A binder at this site on a putative ATPase from Corynebacterium faces a mixed chemical problem: charged side chains, hydrophobic patches and exposed backbone lie close together, and each calls for a different partner. The binder here is a nanobody. All structures and outcomes are computed, and none comes from an assay.

Target sequence: MYLMYVDRLYLKPISNGDYSTSLPLARHLGALGTFRFTRPVTILTGENGAGKSTLIEAMACRLGFDAAGGVQAEFNRAAEWTTSKLHRALVIRGSLPLINGYFLRSETQFNVANAGEPVARSHSESIMDVVERHFFSKGLFILDEPEVGLSPIHQMALLGYIDMIARGGGQFIIATHSPIILAVPGADIWHLSSERLGQVAYEDHPIYLTYRDFLRDPQQRILGELGRLR

Starting nanobody: QVQLQESGGGLVQPGGSLRLSCSASGSTSNIFAMGWYRQALGKQRELVANIAGNGYTKYIDSVKGRFTISRDNAKNMVYLQMNSLKPEDTAVYFCNARGYESLEDLPPQDYWGQGTQVTVSS

Predicted structure:
Amino acid sequence: MYLMYVDRLYLKPISNGDYSTSLPLARHLGALGTFRFTRPVTILTGENGAGKSTLIEAMACRLGFDAAGGVQAEFNRAAEWTTSKLHRALVIRGSLPLINGYFLRSETQFNVANAGEPVARSHSESIMDVVERHFFSKGLFILDEPEVGLSPIHQMALLGYIDMIARGGGQFIIATHSPIILAVPGADIWHLSSERLGQVAYEDHPIYLTYRDFLRDPQQRILGELGRLR
Amino acid sequence: QVQLQESGGGLVQPGGSLRLSCSASGSTSNIFAMGWYRQALGKQRELVANIAGNGYTKYIDSVKGRFTISRDNAKNMVYLQMNSLKPEDTAVYFCNARGYESLEDLPPQDYWGQGTQVTVSS
């Protein structure tokens, strides 16, 4: 049995003229009804532009994290810099008191979203330093592409920390493209495409399958792709 | 609802010290941060120091090394030790808490005390 800091989310009924609720992601959430968090680790994947970072940002902002990331206690002074207003339409529910958390953002994604004003110098900390300093065995940790800038060996280390902290009572919501991070034991994996948001087993995930097939026989995979040029 | 009550303000000479206290009562189980803001006459309220549930602290530059925030989670108390006070520290100091009113919908709420005057005068 898992008691969760966040156990579900849904959209409020769409109001007229609300730009953020007309996004394809908002339609997929609406069609799903209630998105349920049933495991300590939830992983969101998807094509670039499909909205996984938009959803992660919206959840974090709704919960009171700064759009730039950081500890839960930060004053939300970057709300007008979000990529969408989706957070205003979310209802998020939990079953444990949420009194500790961290929102980890890629510096590259934040800089693009907040053109002209880079956020504080502390954003140059290594991700591993952030994990060691701010991640505790009890709390909610929202990670937006934490693998960016990490070697595969460091991604494996991060996987180990995520698993350890989740077993200790932490909850993770992770947006990722990494076949390594995707492999966190027991993770509930969701894939966002232009047409739907749906659960996917690790062994059936397009990211995993593409890397597996390529690494087994790179030359054959390359020839197959070049053959598509007909 | 959360109620905040400050104490410890007063008049002090430059270089002196004060300790502000804030108690939180009411529905306090979902408070994830507490802190101190100040508002000088004719100016906007500004953050002074903040402490998260995980113990992380943040200070504005002008008070670093002089002010120390601490929290007693068991008593729902937050303290601001103010040393080496300067005339520019003169302001009304407000206790702030952030938390969730219920688990049914998790947008944070800000709670404010009435404020306590700190005056640093020569």
């Amino acid at each position: 049995m898992y008691l969760m800091y966040v156990d579900r989310l849904y959209l409020k009924p769409i109001s007229n003229g609300d730009y953020s609720t007309s996004l394809p992601l908002a339609r997929h959430l609406g069609a799903l009804g209630t998105f349920r968090f049933t495991r300590p680790v939830t992983i969101l994947t998807g094509e670039n532009g499909a909205g996984k970072s938009t959803l992660i940002e919206a959840m974090a902002c709704r919960l009171g994290f700064d759009a730039a990331g950081g500890v839960q206690a930060e004053f939300n002074r970057a709300a007008e810099w979000t990529t969408s207003k989706l957070h205003r339409a979310l209802v998020i529910r939990g079953s444990l008191p949420l009194i500790n958390g961290y929102f980890l953002r890629s510096e590259t994604q934040f800089n693009v979203a907040n053109a002209g004003e880079p956020v504080a110098r502390s954003h140059s900390e290594s991700i591993m330093d952030v994990v060691e300093r701010h991640f505790f065995s009890k709390g909610l940790f929202i990670l937006d592409e934490p693998e960016v800038g990490l070697s595969p060996i460091h991604q494996m280390a991060l996987l180990g920390y995520i698993d350890m902290i989740a077993r200790g009572g932490g909850q993770f919501i992770i947006a990722t493209h990494s076949p390594i991070i995707l492999a966190v034991p027991g993770a509930d994996i969701w894939h966002l495409s232009s047409e739907r948001l749906g659960q996917v087993a690790y062994e059936d995930h397009p990211i995993y399958l593409t890397y597996r097939d390529f690494l087994r026989d790179p030359q054959q995979r390359i020839l197959g792709e070049l053959g598509r040029l007909r | 609802q959360v109620q905040l009550q400050e104490s410890g303000g007063g008049l002090v000479q430059p270089g002196g010290s004060l300790r502000l206290s804030c108690s939180a009562s009411g529905s306090t189980s979902n408070i994830f941060a507490m802190g101190w803001y100040r508002q000088a006459l004719g100016k906007q309220r500004e953050l002074v120091a903040n402490i998260a549930g995980n113990g992380y602290t943040k200070y504005i530059d002008s008070v670093k090394g002089r002010f120390t925030i601490s929290r007693d989670n068991a008593k729902n108390m937050v303290y601001l030790q103010m040393n080496s006070l300067k005339p520019e520290d003169t302001a009304v100091y407000f206790c702030n808490a952030r938390g969730y009113e219920s688990l049914e919908d998790l947008p944070p709420q800000d709670y404010w005390g009435q404020g306590t005057q700190v005056t640093v005068s020569s």

Residues are numbered sequentially along each chain, without an antibody numbering scheme. Every mutation is in the nanobody, and each variant is compared with the incumbent, the best design so far.

## Positions 54 and 107

Asparagine 54 in CDR2 rests on target Phe136, and proline 107 in CDR3 on target Arg62. What follows from mutating asparagine 54 to isoleucine and proline 107 to aspartate?

The variant scores above the start and becomes the incumbent. Ile54 adds packing on target Asn100, while Asp107 forms a salt bridge with Arg62. Either could explain the gain.

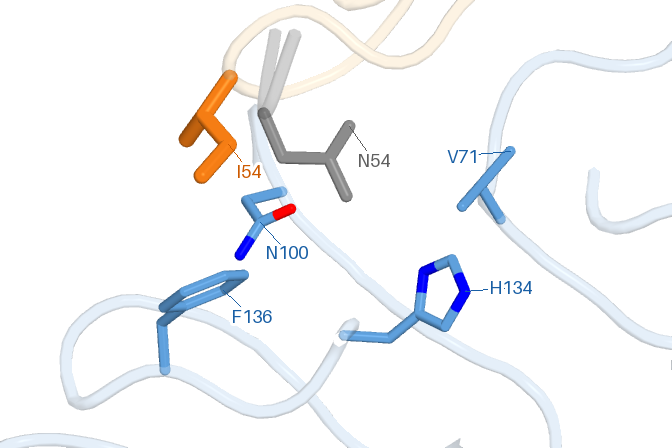
Asparagine 54 to isoleucine near target Val71, Asn100, His134 and Phe136, with the old side chain gray, the new one orange and target residues blue. Each close-up shows one of several predicted models, with close polar atoms joined by dashes; the description keeps to bonds found in a majority of the models.

## Positions 32 and 108

Phenylalanine 32 in CDR1 packs against target Gln72 and Ile99, and proline 108 against target Leu63. How does the design fare with phenylalanine 32 to glutamate and proline 108 to glutamine?

It scores far below the incumbent, with no reliable binding geometry. Both mutations put polar groups against hydrophobic surface, a plausible but shared cause.

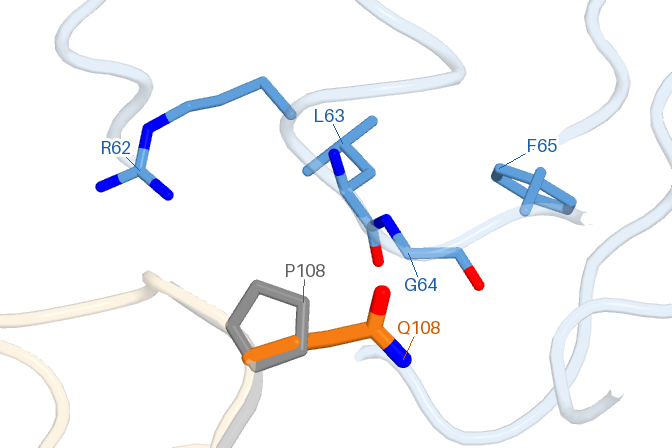
Proline 108 to glutamine, overlaid on the incumbent's pose near target Arg62, Leu63 and Gly64.

## Positions 31 and 106

Isoleucine 31 grazes target Ile99. Leucine 106 packs on target Leu63 and Ile92 and makes a backbone hydrogen bond with the latter. What about isoleucine 31 to threonine with leucine 106 to isoleucine?

Predicted affinity is much lower, and the nanobody cannot be placed confidently. The old contacts do not reveal which mutation is responsible.

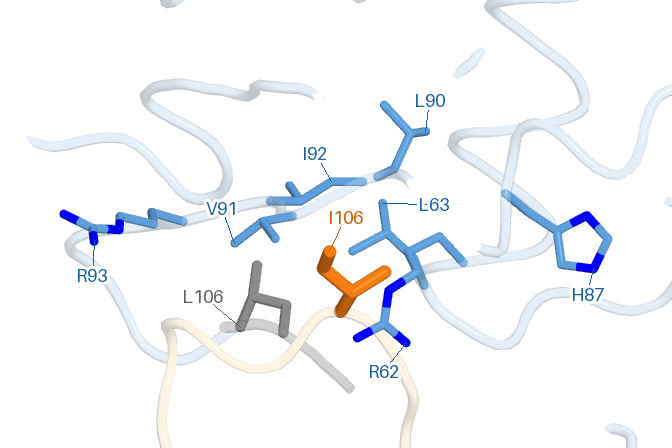
Leucine 106 to isoleucine, overlaid on the incumbent's pose near target Leu63, Ile92 and Arg93.

## Positions 107 and 108

Aspartate 107 pairs with target Arg62, while proline 108 touches target Leu63. What comes of aspartate 107 to tryptophan and proline 108 to valine?

Predicted affinity is higher, and both mutations are kept. Trp107 trades the salt bridge for packing alone on Arg62. Val108 packs on target Leu63 and Gly64 and hydrogen-bonds to the Arg62 backbone. Unlike proline, valine has a backbone NH to donate, which may contribute.

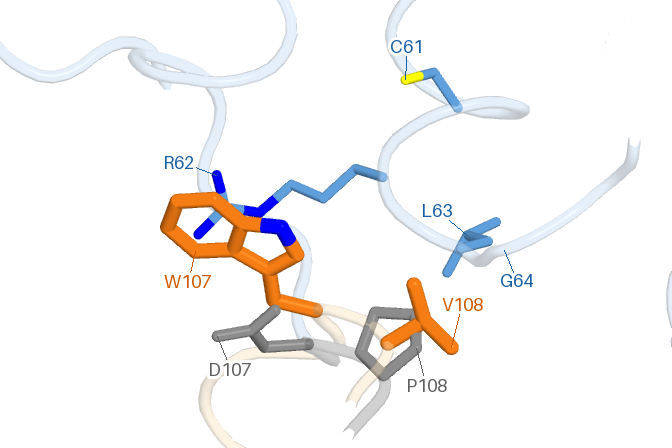
Aspartate 107 to tryptophan and proline 108 to valine near target Arg62, Leu63 and Gly64.

## Position 30

Asparagine 30 only brushes target Pro97. Does asparagine 30 to leucine make a difference?

The variant scores level with the incumbent, which stays. Leu30 packs on Pro97, but the nanobody's Leu103 loses target Leu96, perhaps offsetting this.

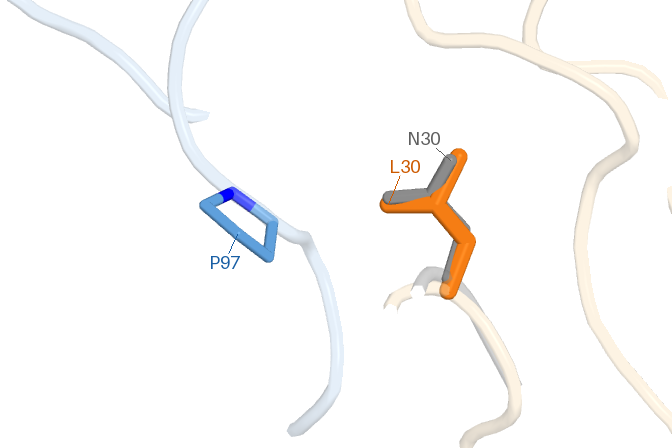
Asparagine 30 to leucine beside target Pro97.

## Position 59

Tyrosine 59 in CDR2 makes glancing contact with target Phe75. What does tyrosine 59 to serine do?

Predicted affinity is essentially unchanged, and the incumbent remains. Ser59 has no lasting target contact, suggesting that the ring contributes little.

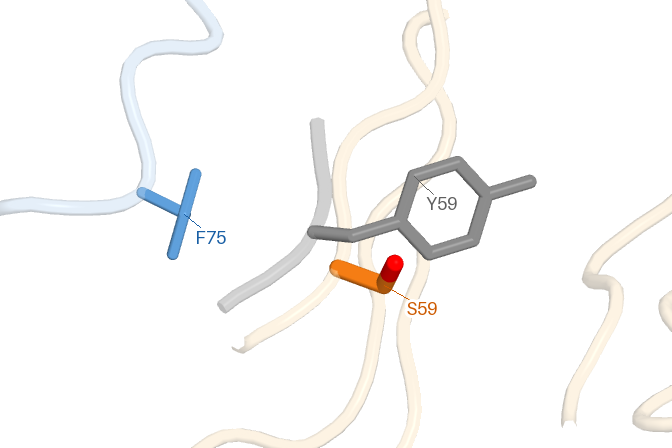
Tyrosine 59 to serine beside target Phe75.

## Position 106

Leucine 106 still lies against target Leu63 and Ile92. What happens with leucine 106 to isoleucine alone?

This variant scores above the incumbent and replaces it. Ile106 keeps its packing and backbone bond with Ile92 but leaves Leu63. The nanobody's Phe32 gains target Leu98 and its framework Tyr37 gains target Phe75, while its Tyr100 releases target Leu63 and Gln72. The interface seems to resettle favorably. The earlier loss with this mutation may therefore reflect Thr31 or the different neighbors at 107 and 108.

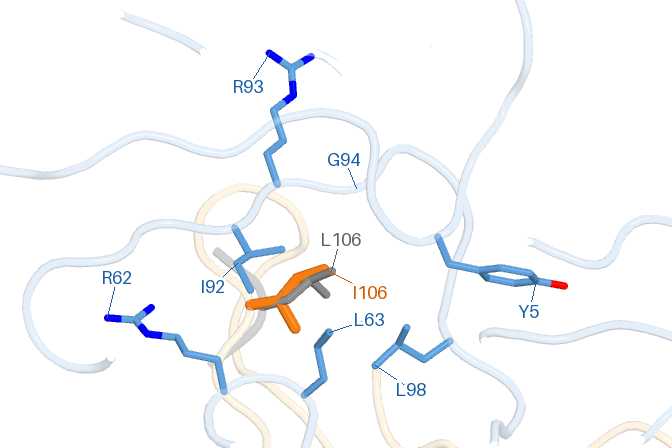
Leucine 106 to isoleucine near target Leu63, Ile92 and Leu98.

## Positions 53 and 103

Glycine 53 and leucine 103 make backbone hydrogen bonds with target Ile99 and Gly94, respectively. What is the effect of glycine 53 to arginine and leucine 103 to tyrosine?

Predicted affinity is lower. Tyr103 keeps its bond and reaches target Pro97 and Leu98, but Arg53 only packs on Ile99. Losing that backbone bond may outweigh the added contacts.

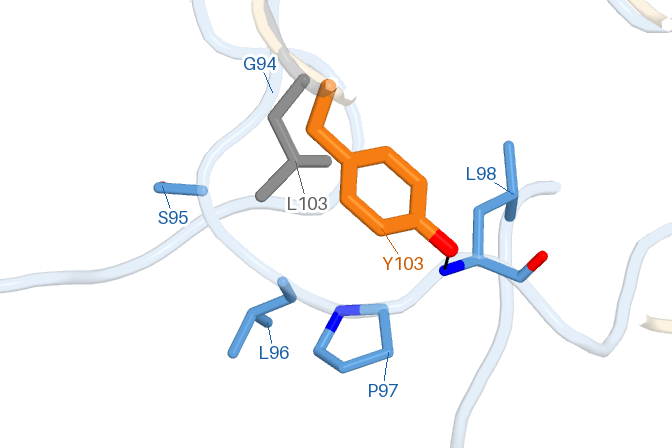
Leucine 103 to tyrosine near target Gly94, Pro97 and Leu98.

## Positions 100 and 105

Tyrosine 100 packs on target Leu98 and hydrogen-bonds to its backbone. Aspartate 105 pairs with target Arg62 and touches target Val91. Where do tyrosine 100 to leucine and aspartate 105 to glycine leave the design?

It scores far below the incumbent and has no dependable docked structure. Removing a hydroxyl and a salt-bridging carboxylate together probably costs too much.

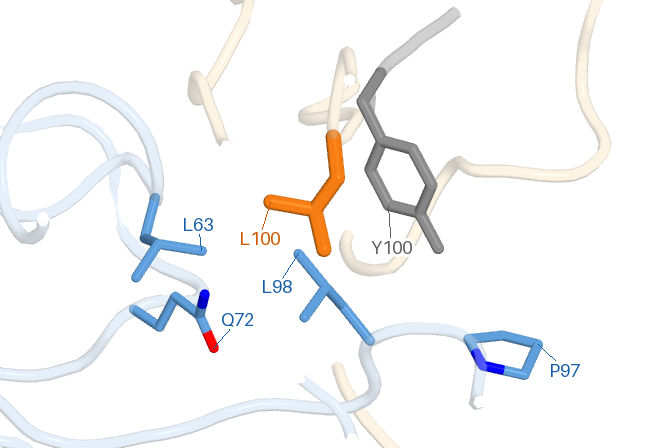
Tyrosine 100 to leucine, overlaid on the incumbent's pose near target Pro97 and Leu98.

## Positions 53 and 100

Glycine 53 and tyrosine 100 bond to the target backbone at Ile99 and Leu98. How does glycine 53 to serine combine with tyrosine 100 to leucine?

The pair scores below the incumbent. Both new residues pack on those partners, but the hydrogen bonds are gone. Position 53 may need glycine's small size or flexibility. Because Leu100 allows a defined complex here, the previous, larger loss probably involves Gly105.

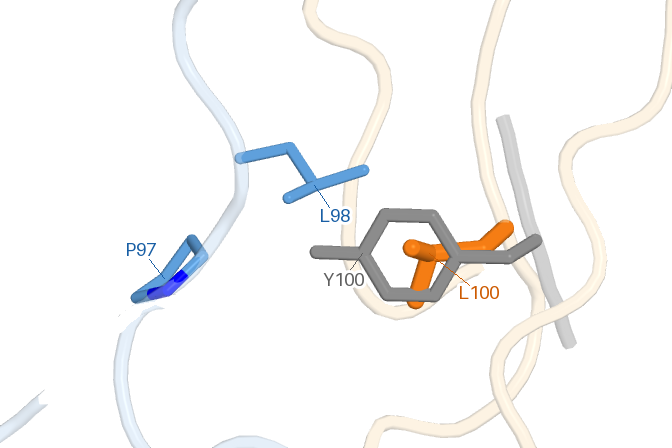
Tyrosine 100 to leucine beside target Pro97 and Leu98.

## Positions 32 and 100

Phenylalanine 32 covers target Gln72, Leu98 and Ile99, and tyrosine 100 shares Leu98. What results from phenylalanine 32 to methionine and tyrosine 100 to alanine?

Predicted affinity is far lower. Met32 misses Ile99, and Ala100 makes no stable target contact. Removing both rings likely leaves this hydrophobic patch poorly covered.

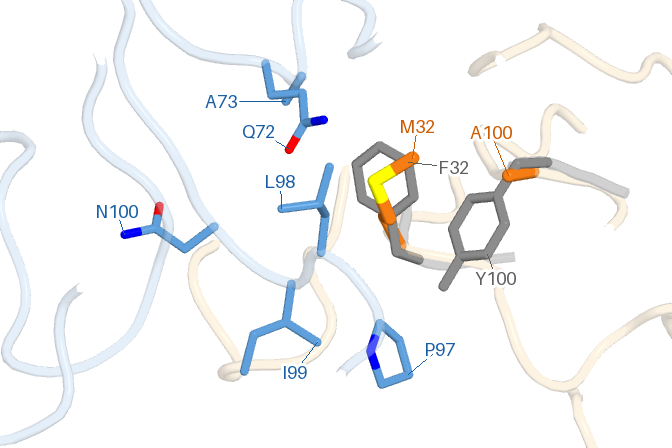
Phenylalanine 32 to methionine and tyrosine 100 to alanine near target Gln72, Leu98 and Ile99.

## Positions 32 and 52

Phenylalanine 32 occupies that same patch, while alanine 52 lightly touches target Ala73, Ile99 and Asn100. What of phenylalanine 32 to leucine with alanine 52 to isoleucine?

The variant scores far below the incumbent. Leu32 retains the ring's partners and Ile52 reaches target Val71 and Glu74, but the nanobody's Ala33 loses Ala73 and its Ile54 loses Ile99. Bulk at 52 may displace these neighbors, though Leu32 could also matter.

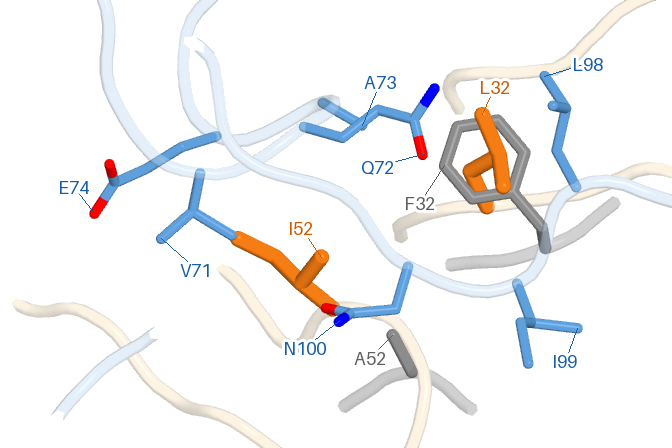
Phenylalanine 32 to leucine and alanine 52 to isoleucine near target Val71, Ala73, Glu74 and Ile99.

## Positions 107 and 108 again

Tryptophan 107 now spans target Arg62, His87 and Arg88, and valine 108 bonds to the Arg62 backbone. What do tryptophan 107 to isoleucine and valine 108 to proline bring?

Predicted affinity is much lower. Ile107 touches only Arg62, and Pro108 still packs but cannot donate the backbone bond. Either loss could contribute.

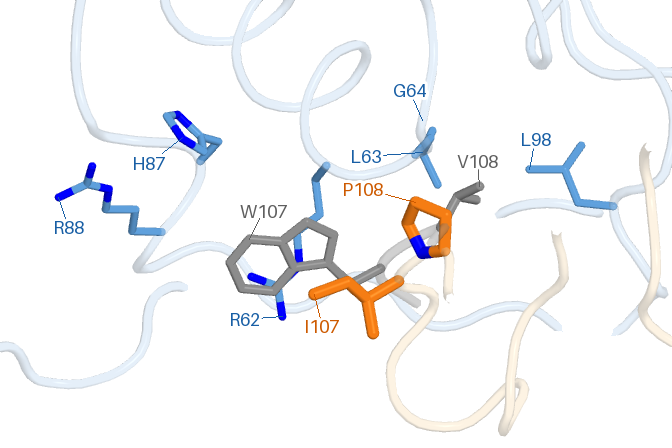
Tryptophan 107 to isoleucine and valine 108 to proline near target Arg62, Leu63, His87 and Arg88.

## Position 104

Glutamate 104 forms a salt bridge with target Arg93. How does glutamate 104 to lysine compare?

It scores far below the incumbent, and no credible complex emerges. The reversed charge presumably turns attraction to Arg93 into repulsion.

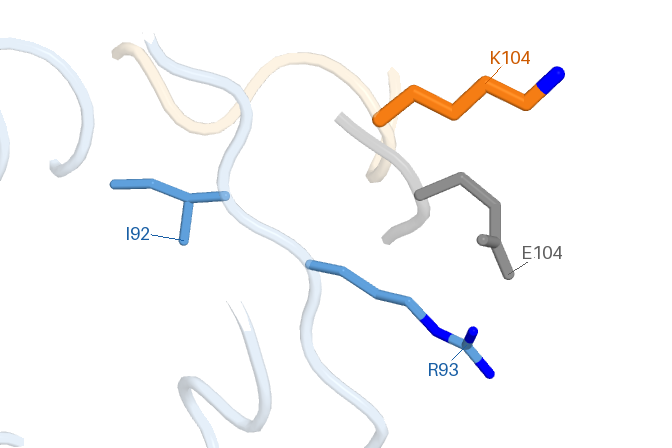
Glutamate 104 to lysine, overlaid on the incumbent's pose near target Ile92 and Arg93.

## Position 107

Tryptophan 107 lies across target Arg62, His87 and Arg88. What changes with tryptophan 107 to tyrosine?

Predicted affinity is about the same, so tryptophan stays. Tyr107 packs only on Arg62, while the nanobody's Ile106 gains a hydrogen bond to that arginine. The His87 and Arg88 contacts appear dispensable.

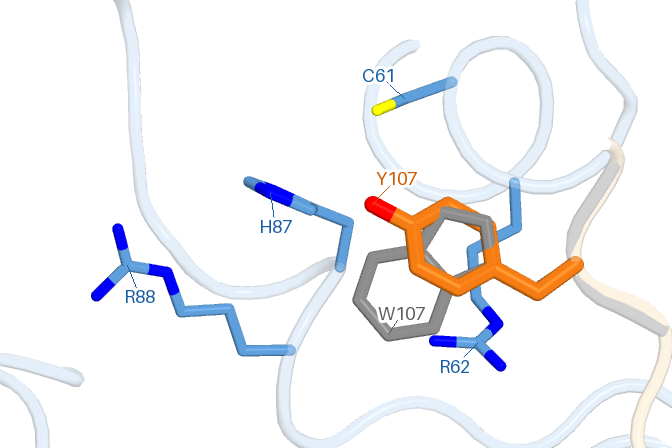
Tryptophan 107 to tyrosine near target Arg62, His87 and Arg88.

## What the target wants

The best design carries Ile54, Ile106, Trp107 and Val108. It has a confidently modelled interface and scores far above the start.

Final nanobody: QVQLQESGGGLVQPGGSLRLSCSASGSTSNIFAMGWYRQALGKQRELVANIAGIGYTKYIDSVKGRFTISRDNAKNMVYLQMNSLKPEDTAVYFCNARGYESLEDIWVQDYWGQGTQVTVSS

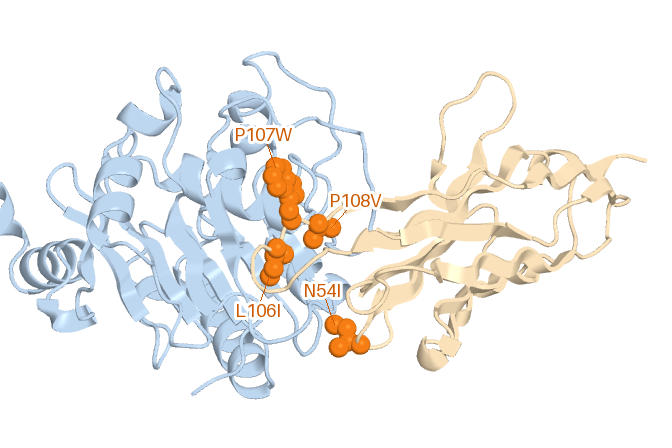
The final complex, with the target pale blue, the nanobody pale orange and side chains that differ from the start as orange spheres.

The predictions favor a CDR3 with acidic residues at 104 and 105 facing target Arg93 and Arg62, isoleucine at 106 against target Ile92, an aromatic ring at 107, and valine at 108 for packing and backbone bonding. They also favor the nanobody's Phe32 and Tyr100 over target Leu98, small residues at 52 and 53, and hydrophobic Ile54 near target Phe136. Positions 30 and 59 appear tolerant.

The clearest thing to avoid is positive charge at 104. Evidence from paired mutations also argues against removing the rings at 32 and 100, enlarging 52 or 53, losing the acid at 105, or restoring proline at 108.